# Side-chain swaps in a nanobody facing a helical protein surface

The site on the DUF86 domain-containing protein from Thermosphaera aggregans posed a problem of mixed chemistry. Its helices presented aliphatic side chains and a tyrosine among lysines, acids and small polar groups. A binder had to cover the nonpolar surface without stranding the neighboring charges away from water. All structures and binding effects described here were computed, and none was measured.

Target sequence: MLDVSEKIISRATDLTNLLMLKYITMLEDLKVYEAEVESSDMSPEDKEATLSMINLLKNIVVKEIYSLAAEGLFNGNNAHEGVTF

Starting design, a 118-residue nanobody (VHH): QVQLQESGGGLVQPGGSLRLSCAASGSTSSISIMGWYRQVPGKERELVATITSSGSTNFADSARGRFTISRGNAKNTVYLQMNNLKPEDTAVYYCWSLQTNRDYTITWGQGTQVTVSS

A model of the two together, with the target as the first chain:
Amino acid sequence: MLDVSEKIISRATDLTNLLMLKYITMLEDLKVYEAEVESSDMSPEDKEATLSMINLLKNIVVKEIYSLAAEGLFNGNNAHEGVTF
Amino acid sequence: QVQLQESGGGLVQPGGSLRLSCAASGSTSSISIMGWYRQVPGKERELVATITSSGSTNFADSARGRFTISRGNAKNTVYLQMNNLKPEDTAVYYCWSLQTNRDYTITWGQGTQVTVSS
Repeated sequence: MLDVSEKIISRATDLTNLLMLKYITMLEDLKVYEAEVESSDMSPEDKEATLSMINLLKNIVVKEIYSLAAEGLFNGNNAHEGVTF
Repeated sequence: QVQLQESGGGLVQPGGSLRLSCAASGSTSSISIMGWYRQVPGKERELVATITSSGSTNFADSARGRFTISRGNAKNTVYLQMNNLKPEDTAVYYCWSLQTNRDYTITWGQGTQVTVSS
């Protein structure tokens, strides 16, 4: 008989690790978009505004990548008690 | 700029062991995470293990209990010890890193083939 809590935690771990790959991909895409904006014919003012938004998004995504890599969805000591945000 | 070089892949029988190495070179001082993904052809890359600059580790459920991840003394090399290998572990294994200085950078290695077959 399988422990339902163990199955839920295992699936949550798998989903969290997939989410980290999505964030890695997003960071890579943001850097590509950043290069495209820098080389575009946009006005200097529009470039500055767009690059500021991209940098904010990069900061958010990197924080999420680090959080997932450092802790995963669950702390090993509290695997059955859920996630603290 | 960081470059990553994997080594240690190869052919092994089920139940066997391999140790993968990933050496980082270049501007390595701001590397905050290193780790391993693997990819079977036709499928998306799958996390295997990560290790942070503070030493925290994370593992895919499929790797937990069989694989360990560690850093070398200089902290620029990461090792993946893979024990009790199964045919399902057959994949290209990629080292990757995240730098978190002013310009956040993901770097991927070229990959090393691991084949588990009788």

Residues were numbered sequentially along each chain, without an antibody numbering scheme. Every swap was in the binder, and each candidate was built from and compared with the baseline, the best design up to that point.

In the starting model, the binder's CDR1 and CDR2 loops lay against target Ile65, Tyr66, Ala69 and Ala70. CDR3 reached across target Ile24, Leu27 and Val62 to Lys31 and Lys58. The framework also took part, covering target Met20, Leu21 and Ile24 and hydrogen bonding to Ser10 and Glu28.

## The loops along the target's helices

The CDR2 candidate T52W/S54M was predicted to be strongly deleterious. Binder Thr52 had packed against target Tyr66, Ala69 and Ala70, while Ser54 only grazed Tyr66. The candidate gave no reliable binding mode, so its new contacts could not be assessed. Alanines let a partner approach a helix closely, and tryptophan may have been too large for that space, although the methionine could also have contributed.

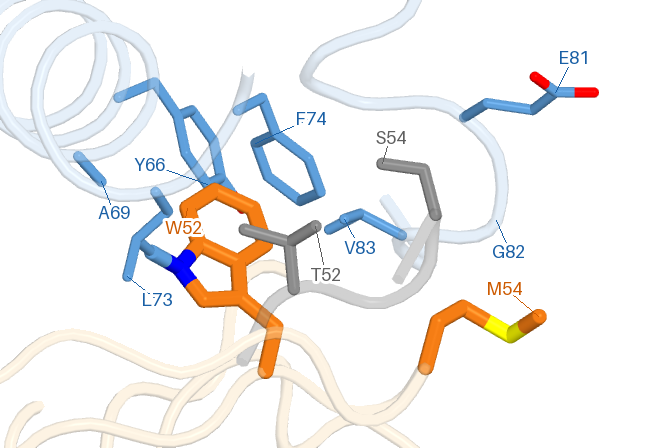
T52W/S54M near target Tyr66 and Ala69, with old side chains in gray, new ones in orange and target residues in blue. Each close-up shows one of several predicted models, with close polar atoms joined by dashes; the text follows the consensus of the predictions, so the two can differ.

With L98I/D103H in CDR3, predicted affinity was far lower. Binder Leu98 had rested on target Ile65, and Asp103 had formed salt bridges with target Lys31 and Lys58, despite the nearby like charge of Glu34. Histidine removed the negative charge, and isoleucine moved a branch closer to the backbone. Either could explain why the complex was no longer modelled with confidence.

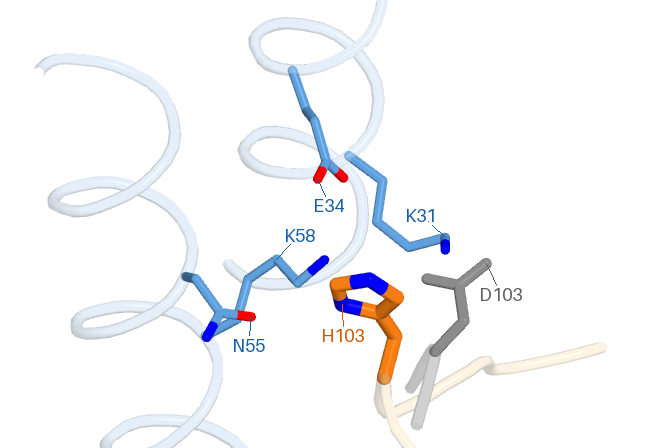
D103H, laid onto the earlier design's pose, with target Lys31, Glu34 and Lys58.

The calculation heavily disfavored L98S/Y104P. Binder Tyr104 had lain against target Leu27, Lys58, Asn59 and Val62, hydrogen bonding to Asn59 and, through its backbone, to Lys31. Proline removed the aromatic ring, while serine took away the nonpolar side chain that had met target Ile65. No dependable pose emerged, and this candidate alone could not separate the effects.

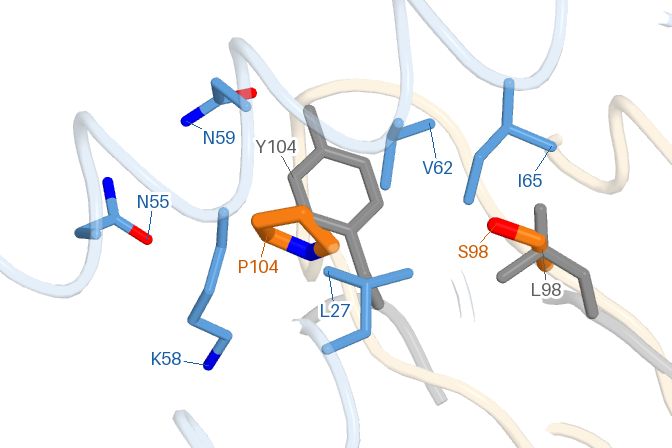
L98S/Y104P with target Leu27, Val62 and Ile65.

For I33L/D103S, predicted binding was sharply reduced. Binder Ile33, in CDR1, had fitted against target Ile65, Tyr66 and Ala69; leucine kept its volume but changed its shape. Serine at 103 could not supply a charge for the target's lysines. The binder's placement became uncertain, as it had when Asp103 was replaced before. That suggested a need for the carboxylate, but both candidates carried a second swap.

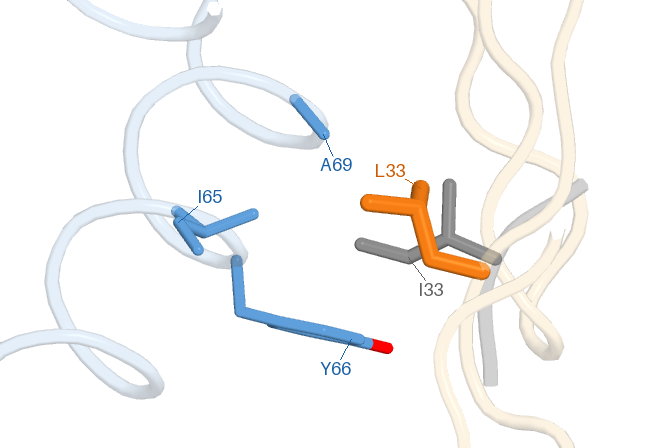
I33L with target Ile65, Tyr66 and Ala69.

T50L/T52W, in CDR2, was predicted to be highly deleterious. Binder Thr50 had hydrogen bonded to the backbone of target Ala69, which a leucine side chain cannot do, and tryptophan again added bulk beside the target's alanines. No convincing complex was obtained. Crowding at 52 was a plausible common cause for this candidate and T52W/S54M, though T52W was never examined alone.

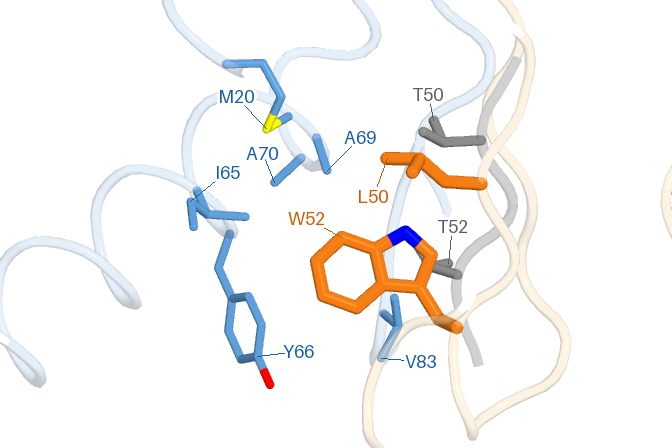
T50L/T52W with target Tyr66, Ala69 and Ala70.

## CDR3 at Leu27 and Val62 of the target

Y104P on its own improved predicted binding and became the baseline. Proline gave up the tyrosine's contacts with target Lys58 and Asn59, but retained the packing on Leu27 and Val62 and the backbone hydrogen bond to Lys31. Binder Thr100 also came to rest on target Val62. Because proline restricts the backbone, it may have held CDR3 in a shape suited to this nonpolar patch. The result also implicated L98S in the earlier loss with L98S/Y104P, suggesting that target Ile65 needed a hydrophobic partner.

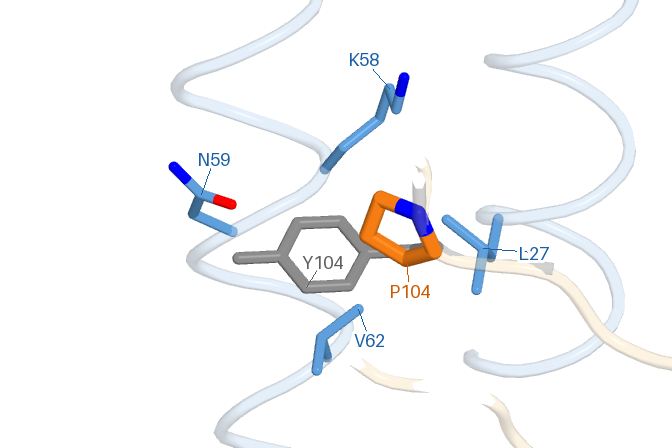
Y104P with target Leu27, Lys58, Asn59 and Val62.

## CDR1 and CDR2 around the target's Tyr66

The calculation favored S53N/S54A, and both CDR2 swaps joined Pro104 in the baseline. Each serine had made only glancing contact with target Tyr66. The longer Asn53 formed a hydrogen bond to it, while Ala54 remained marginal, and the binder's framework Leu47 lost its packing on target Met20. An amide able to reach the tyrosine offered the simplest explanation, but neither swap was isolated.

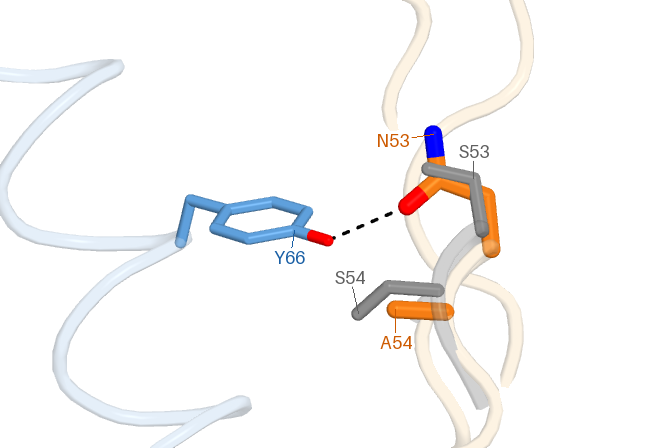
S53N/S54A beside target Tyr66.

Predicted affinity was essentially unchanged by T57I, which was not retained. Binder Thr57 had been at the fringe of target Ala69. Isoleucine instead brushed target Phe74, Asn75, Ala79 and His80, toward the C terminus, and binder Leu47 regained its contact with target Met20. Such light contacts probably buried too little surface to reward the added hydrophobicity.

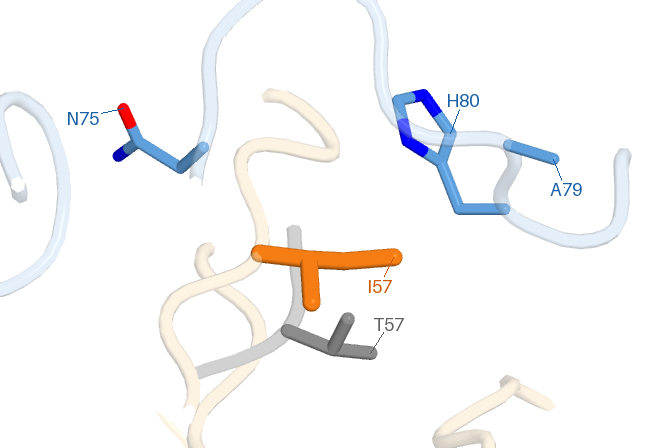
T57I with target Asn75, Ala79 and His80.

A54D/T57I was predicted to be neutral and left the baseline in place. Binder Asp54 skimmed target Tyr66 and Asn78, while Ile57 now packed on target Val83 and Phe85. The binder shifted, bringing its framework Trp108 onto target Leu21. The changing partners of Ile57 suggested that the target's C-terminal segment offered no well-defined pocket.

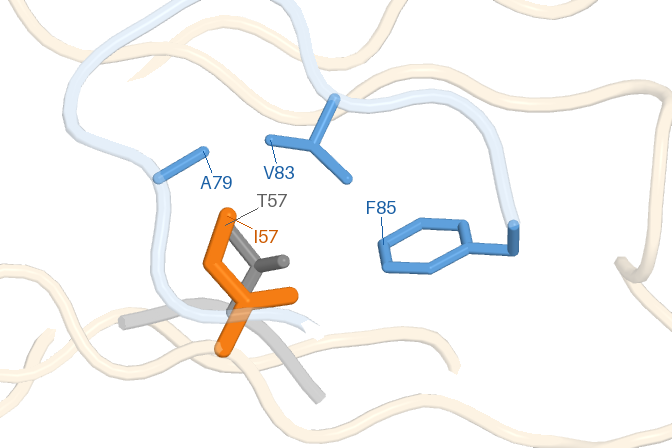
T57I with target Ala79, Val83 and Phe85.

A54D alone made no appreciable difference to predicted binding and was set aside. Like the alanine before it, the binder's aspartate lay just at the edge of target Tyr66. The new charge gained no partner and presumably stayed in water, where it cost little.

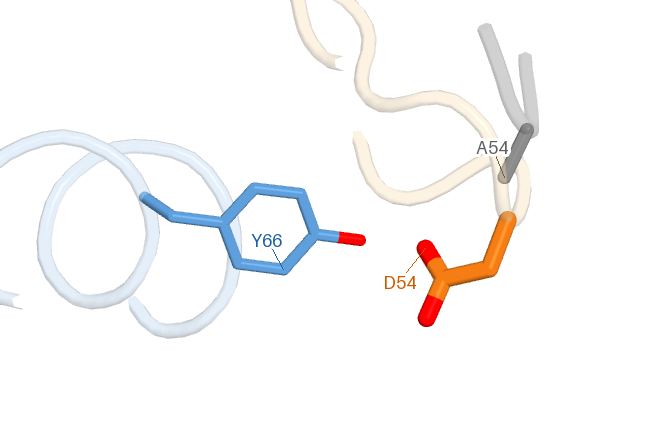
A54D beside target Tyr66.

In CDR1, S32A was neither favored nor disfavored by the calculation. Alanine packed against target Tyr66 as binder Ser32 had done, so the hydroxyl appeared dispensable for this contact. The baseline kept its serine.

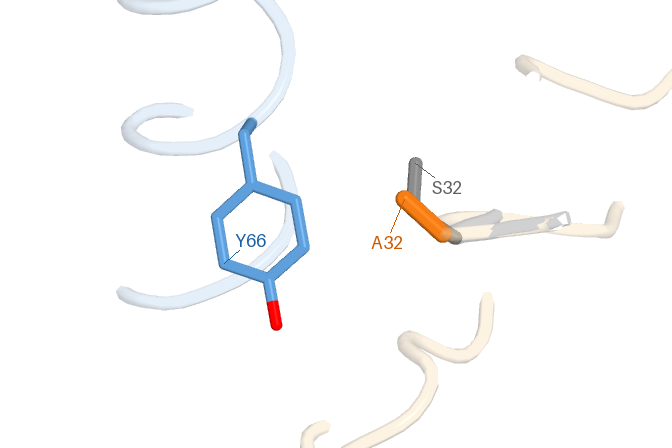
S32A against target Tyr66.

## The nonpolar patch under CDR3

P104T left predicted affinity much lower. Threonine preserved the proline's packing on target Leu27 and Val62 and the backbone hydrogen bond to Lys31. The losses lay elsewhere in the loop: binder Leu98 no longer packed on target Ile65, nor Thr100 on target Val62. Proline therefore seemed to help position its neighbors. Tyrosine had also supported the Leu98 contact, perhaps through its broader footing on the target, whereas threonine offered neither that footing nor proline's rigidity.

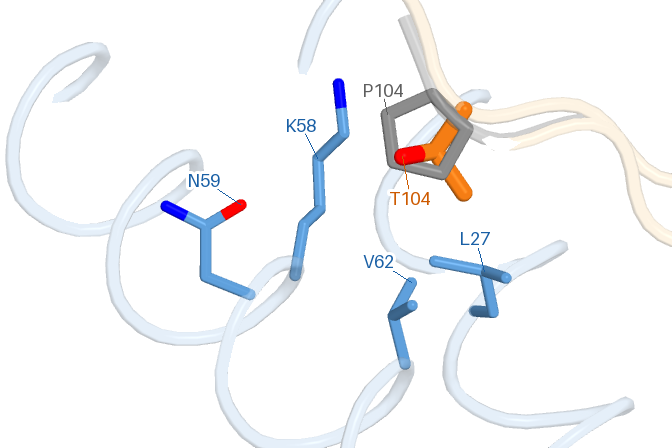
P104T with target Leu27, Lys58, Asn59 and Val62.

T52Y/P104Y was strongly disfavored by the calculation. It undid the beneficial proline swap and put an aromatic ring where binder Thr52 had met target Tyr66, Ala69 and Ala70. The model could not place this candidate reliably. Since Tyr104 had been compatible with a defined pose in the starting design, bulk at 52 again came under suspicion, although the reversion probably contributed.

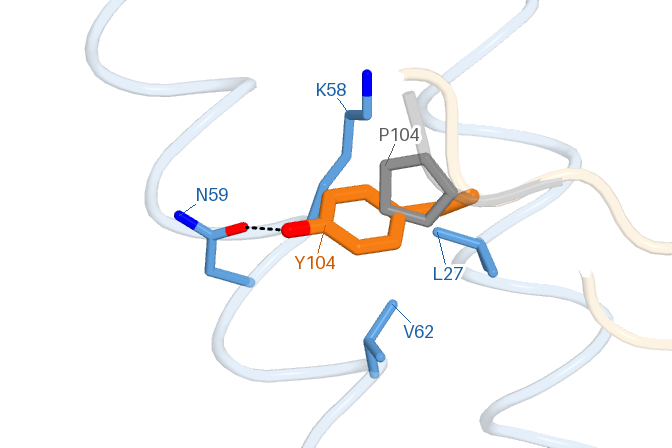
P104Y with target Leu27, Lys58, Asn59 and Val62.

## The rim near the target's Tyr66, Asn17 and Lys31

When combined as S32A/A54D, the two swaps left predicted binding unchanged and were not adopted. Binder Ala32 still packed on target Tyr66, and Asp54 still hardly reached it. Binder Thr57 gained a hydrogen bond to the backbone of target Gly76, and Arg64 met target Phe74. Once again, contacts with the C-terminal segment brought no evident advantage.

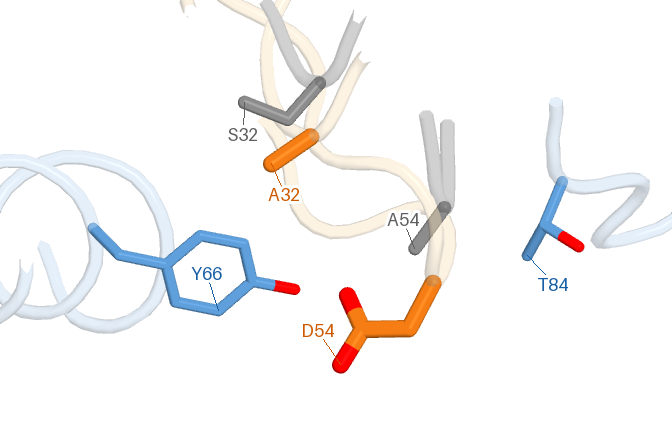
S32A/A54D with target Tyr66 and Thr84.

N58K/T105S had a neutral predicted effect, so the baseline stood. Binder Asn58, in CDR2, had hydrogen bonded to target Asn17. The longer lysine bonded to both Thr16 and Asn17 and lay against Asn17 and Met20. In CDR3, Ser105 packed on target Lys31, which threonine had only grazed. Binder Trp96 gained contact with target Met20, but Pro104 lost its packing on target Leu27, so gains and losses may have cancelled.

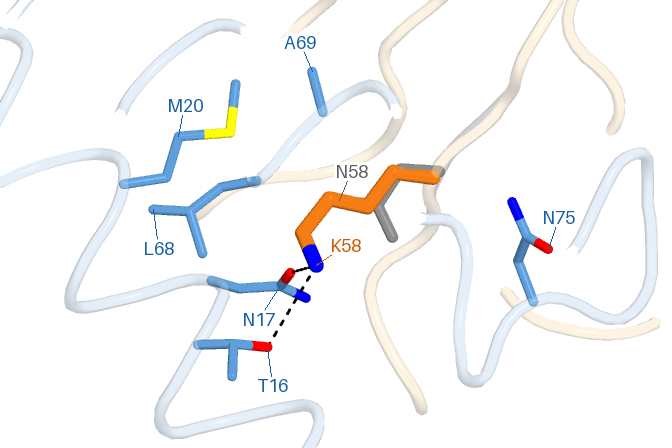
N58K with target Thr16, Asn17 and Met20.

For T57I/N58K, predicted affinity was about that of the baseline, which was kept. Binder Lys58 made the same contacts with target Thr16, Asn17 and Met20, while Ile57 traded threonine's slight contact with target Ala69 for an equally slight one with His80. The pose moved, and binder Trp96 again reached target Met20. These additions did not translate into a computed benefit.

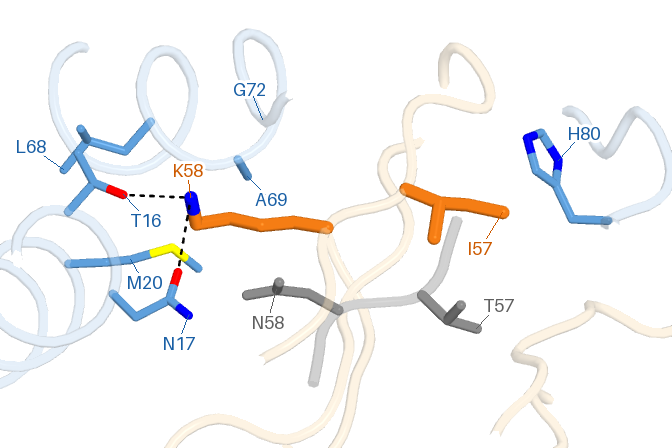
T57I/N58K with target Thr16, Asn17, Met20 and His80.

T105S by itself was predicted to be neutral and was not carried forward. The binder's serine sat closer against target Lys31 than threonine had, and in a shifted pose Pro104 also touched target Lys58. Lysine side chains are flexible and often exposed, so packing against them may have been worth little.

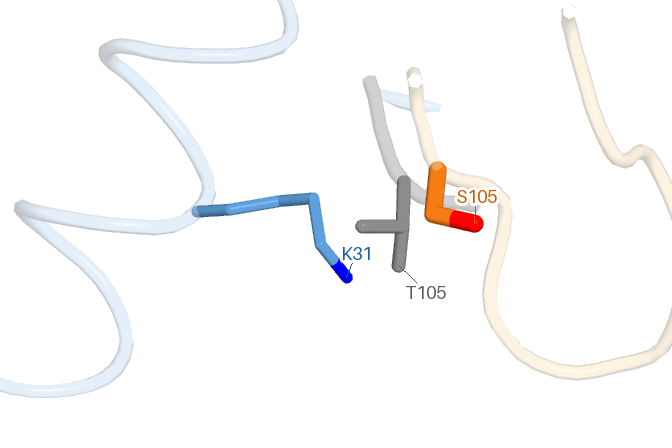
T105S beside target Lys31.

With N58K alone, predicted binding was again unchanged, and the baseline retained asparagine. Lysine hydrogen bonded to target Thr16 and Asn17 and packed on both of them and on Met20, which binder Leu47 and Trp96 also contacted. The longer contact list did not explain the outcome. The cost of ordering and partly desolvating a lysine may have offset the new interactions.

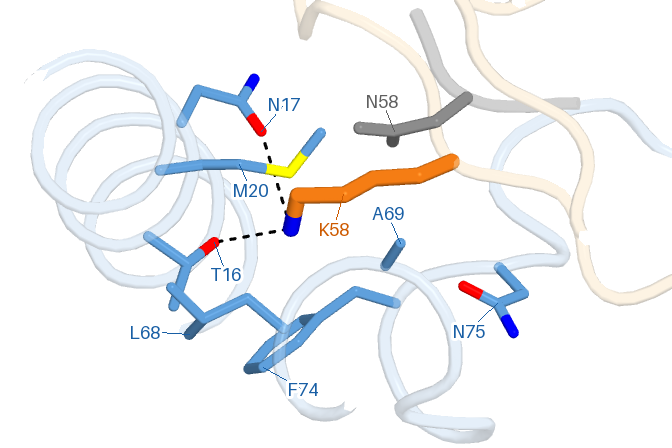
N58K with target Thr16, Asn17 and Met20.

## The complex as a whole

The best design carried S53N/S54A/Y104P. Its predicted binding was greatly improved over the start, and its interface was modelled with moderate confidence.

Final sequence: QVQLQESGGGLVQPGGSLRLSCAASGSTSSISIMGWYRQVPGKERELVATITNAGSTNFADSARGRFTISRGNAKNTVYLQMNNLKPEDTAVYYCWSLQTNRDPTITWGQGTQVTVSS

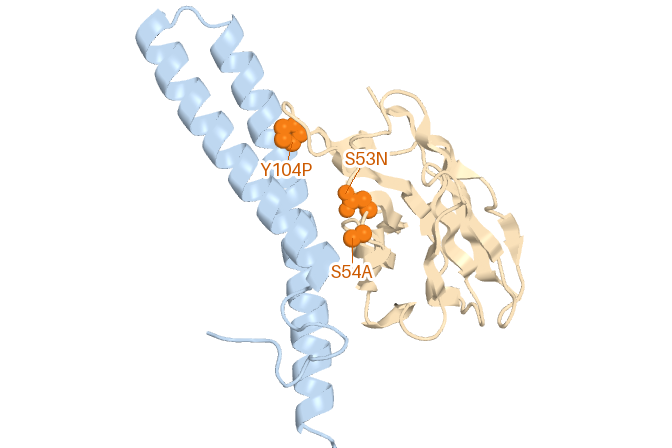
The whole final complex, with the target in pale blue, the binder in pale orange and the side chains that differ from the start as orange spheres.

## What the target asked of a binder

The predictions favored a close nonpolar fit to the helices. In CDR3, this meant proline at 104 over target Leu27 and Val62, leucine at 98 on target Ile65, and Thr100 against target Val62. In CDR1 and CDR2, they favored keeping Ile33 and a compact Thr52 against target Tyr66 and Ala69, with Asn53, introduced alongside Ala54, hydrogen bonding to Tyr66. Binder Tyr37, Trp96 and Ile106 covered target Ile24 but were never varied.

The calculations also supported keeping the acidic Asp103 between target Lys31 and Lys58, and avoiding aromatic bulk at 52, although both inferences rested on paired swaps. They disfavored threonine at 104 and, alongside Pro104, serine at 98. Binder positions 32, 54, 57, 58 and 105 tolerated the alternatives tried on the later baseline, but extra contacts at this rim brought no predicted gain. What the predictions favored most clearly was keeping CDR3 seated on the target's Leu27, Val62 and Ile65.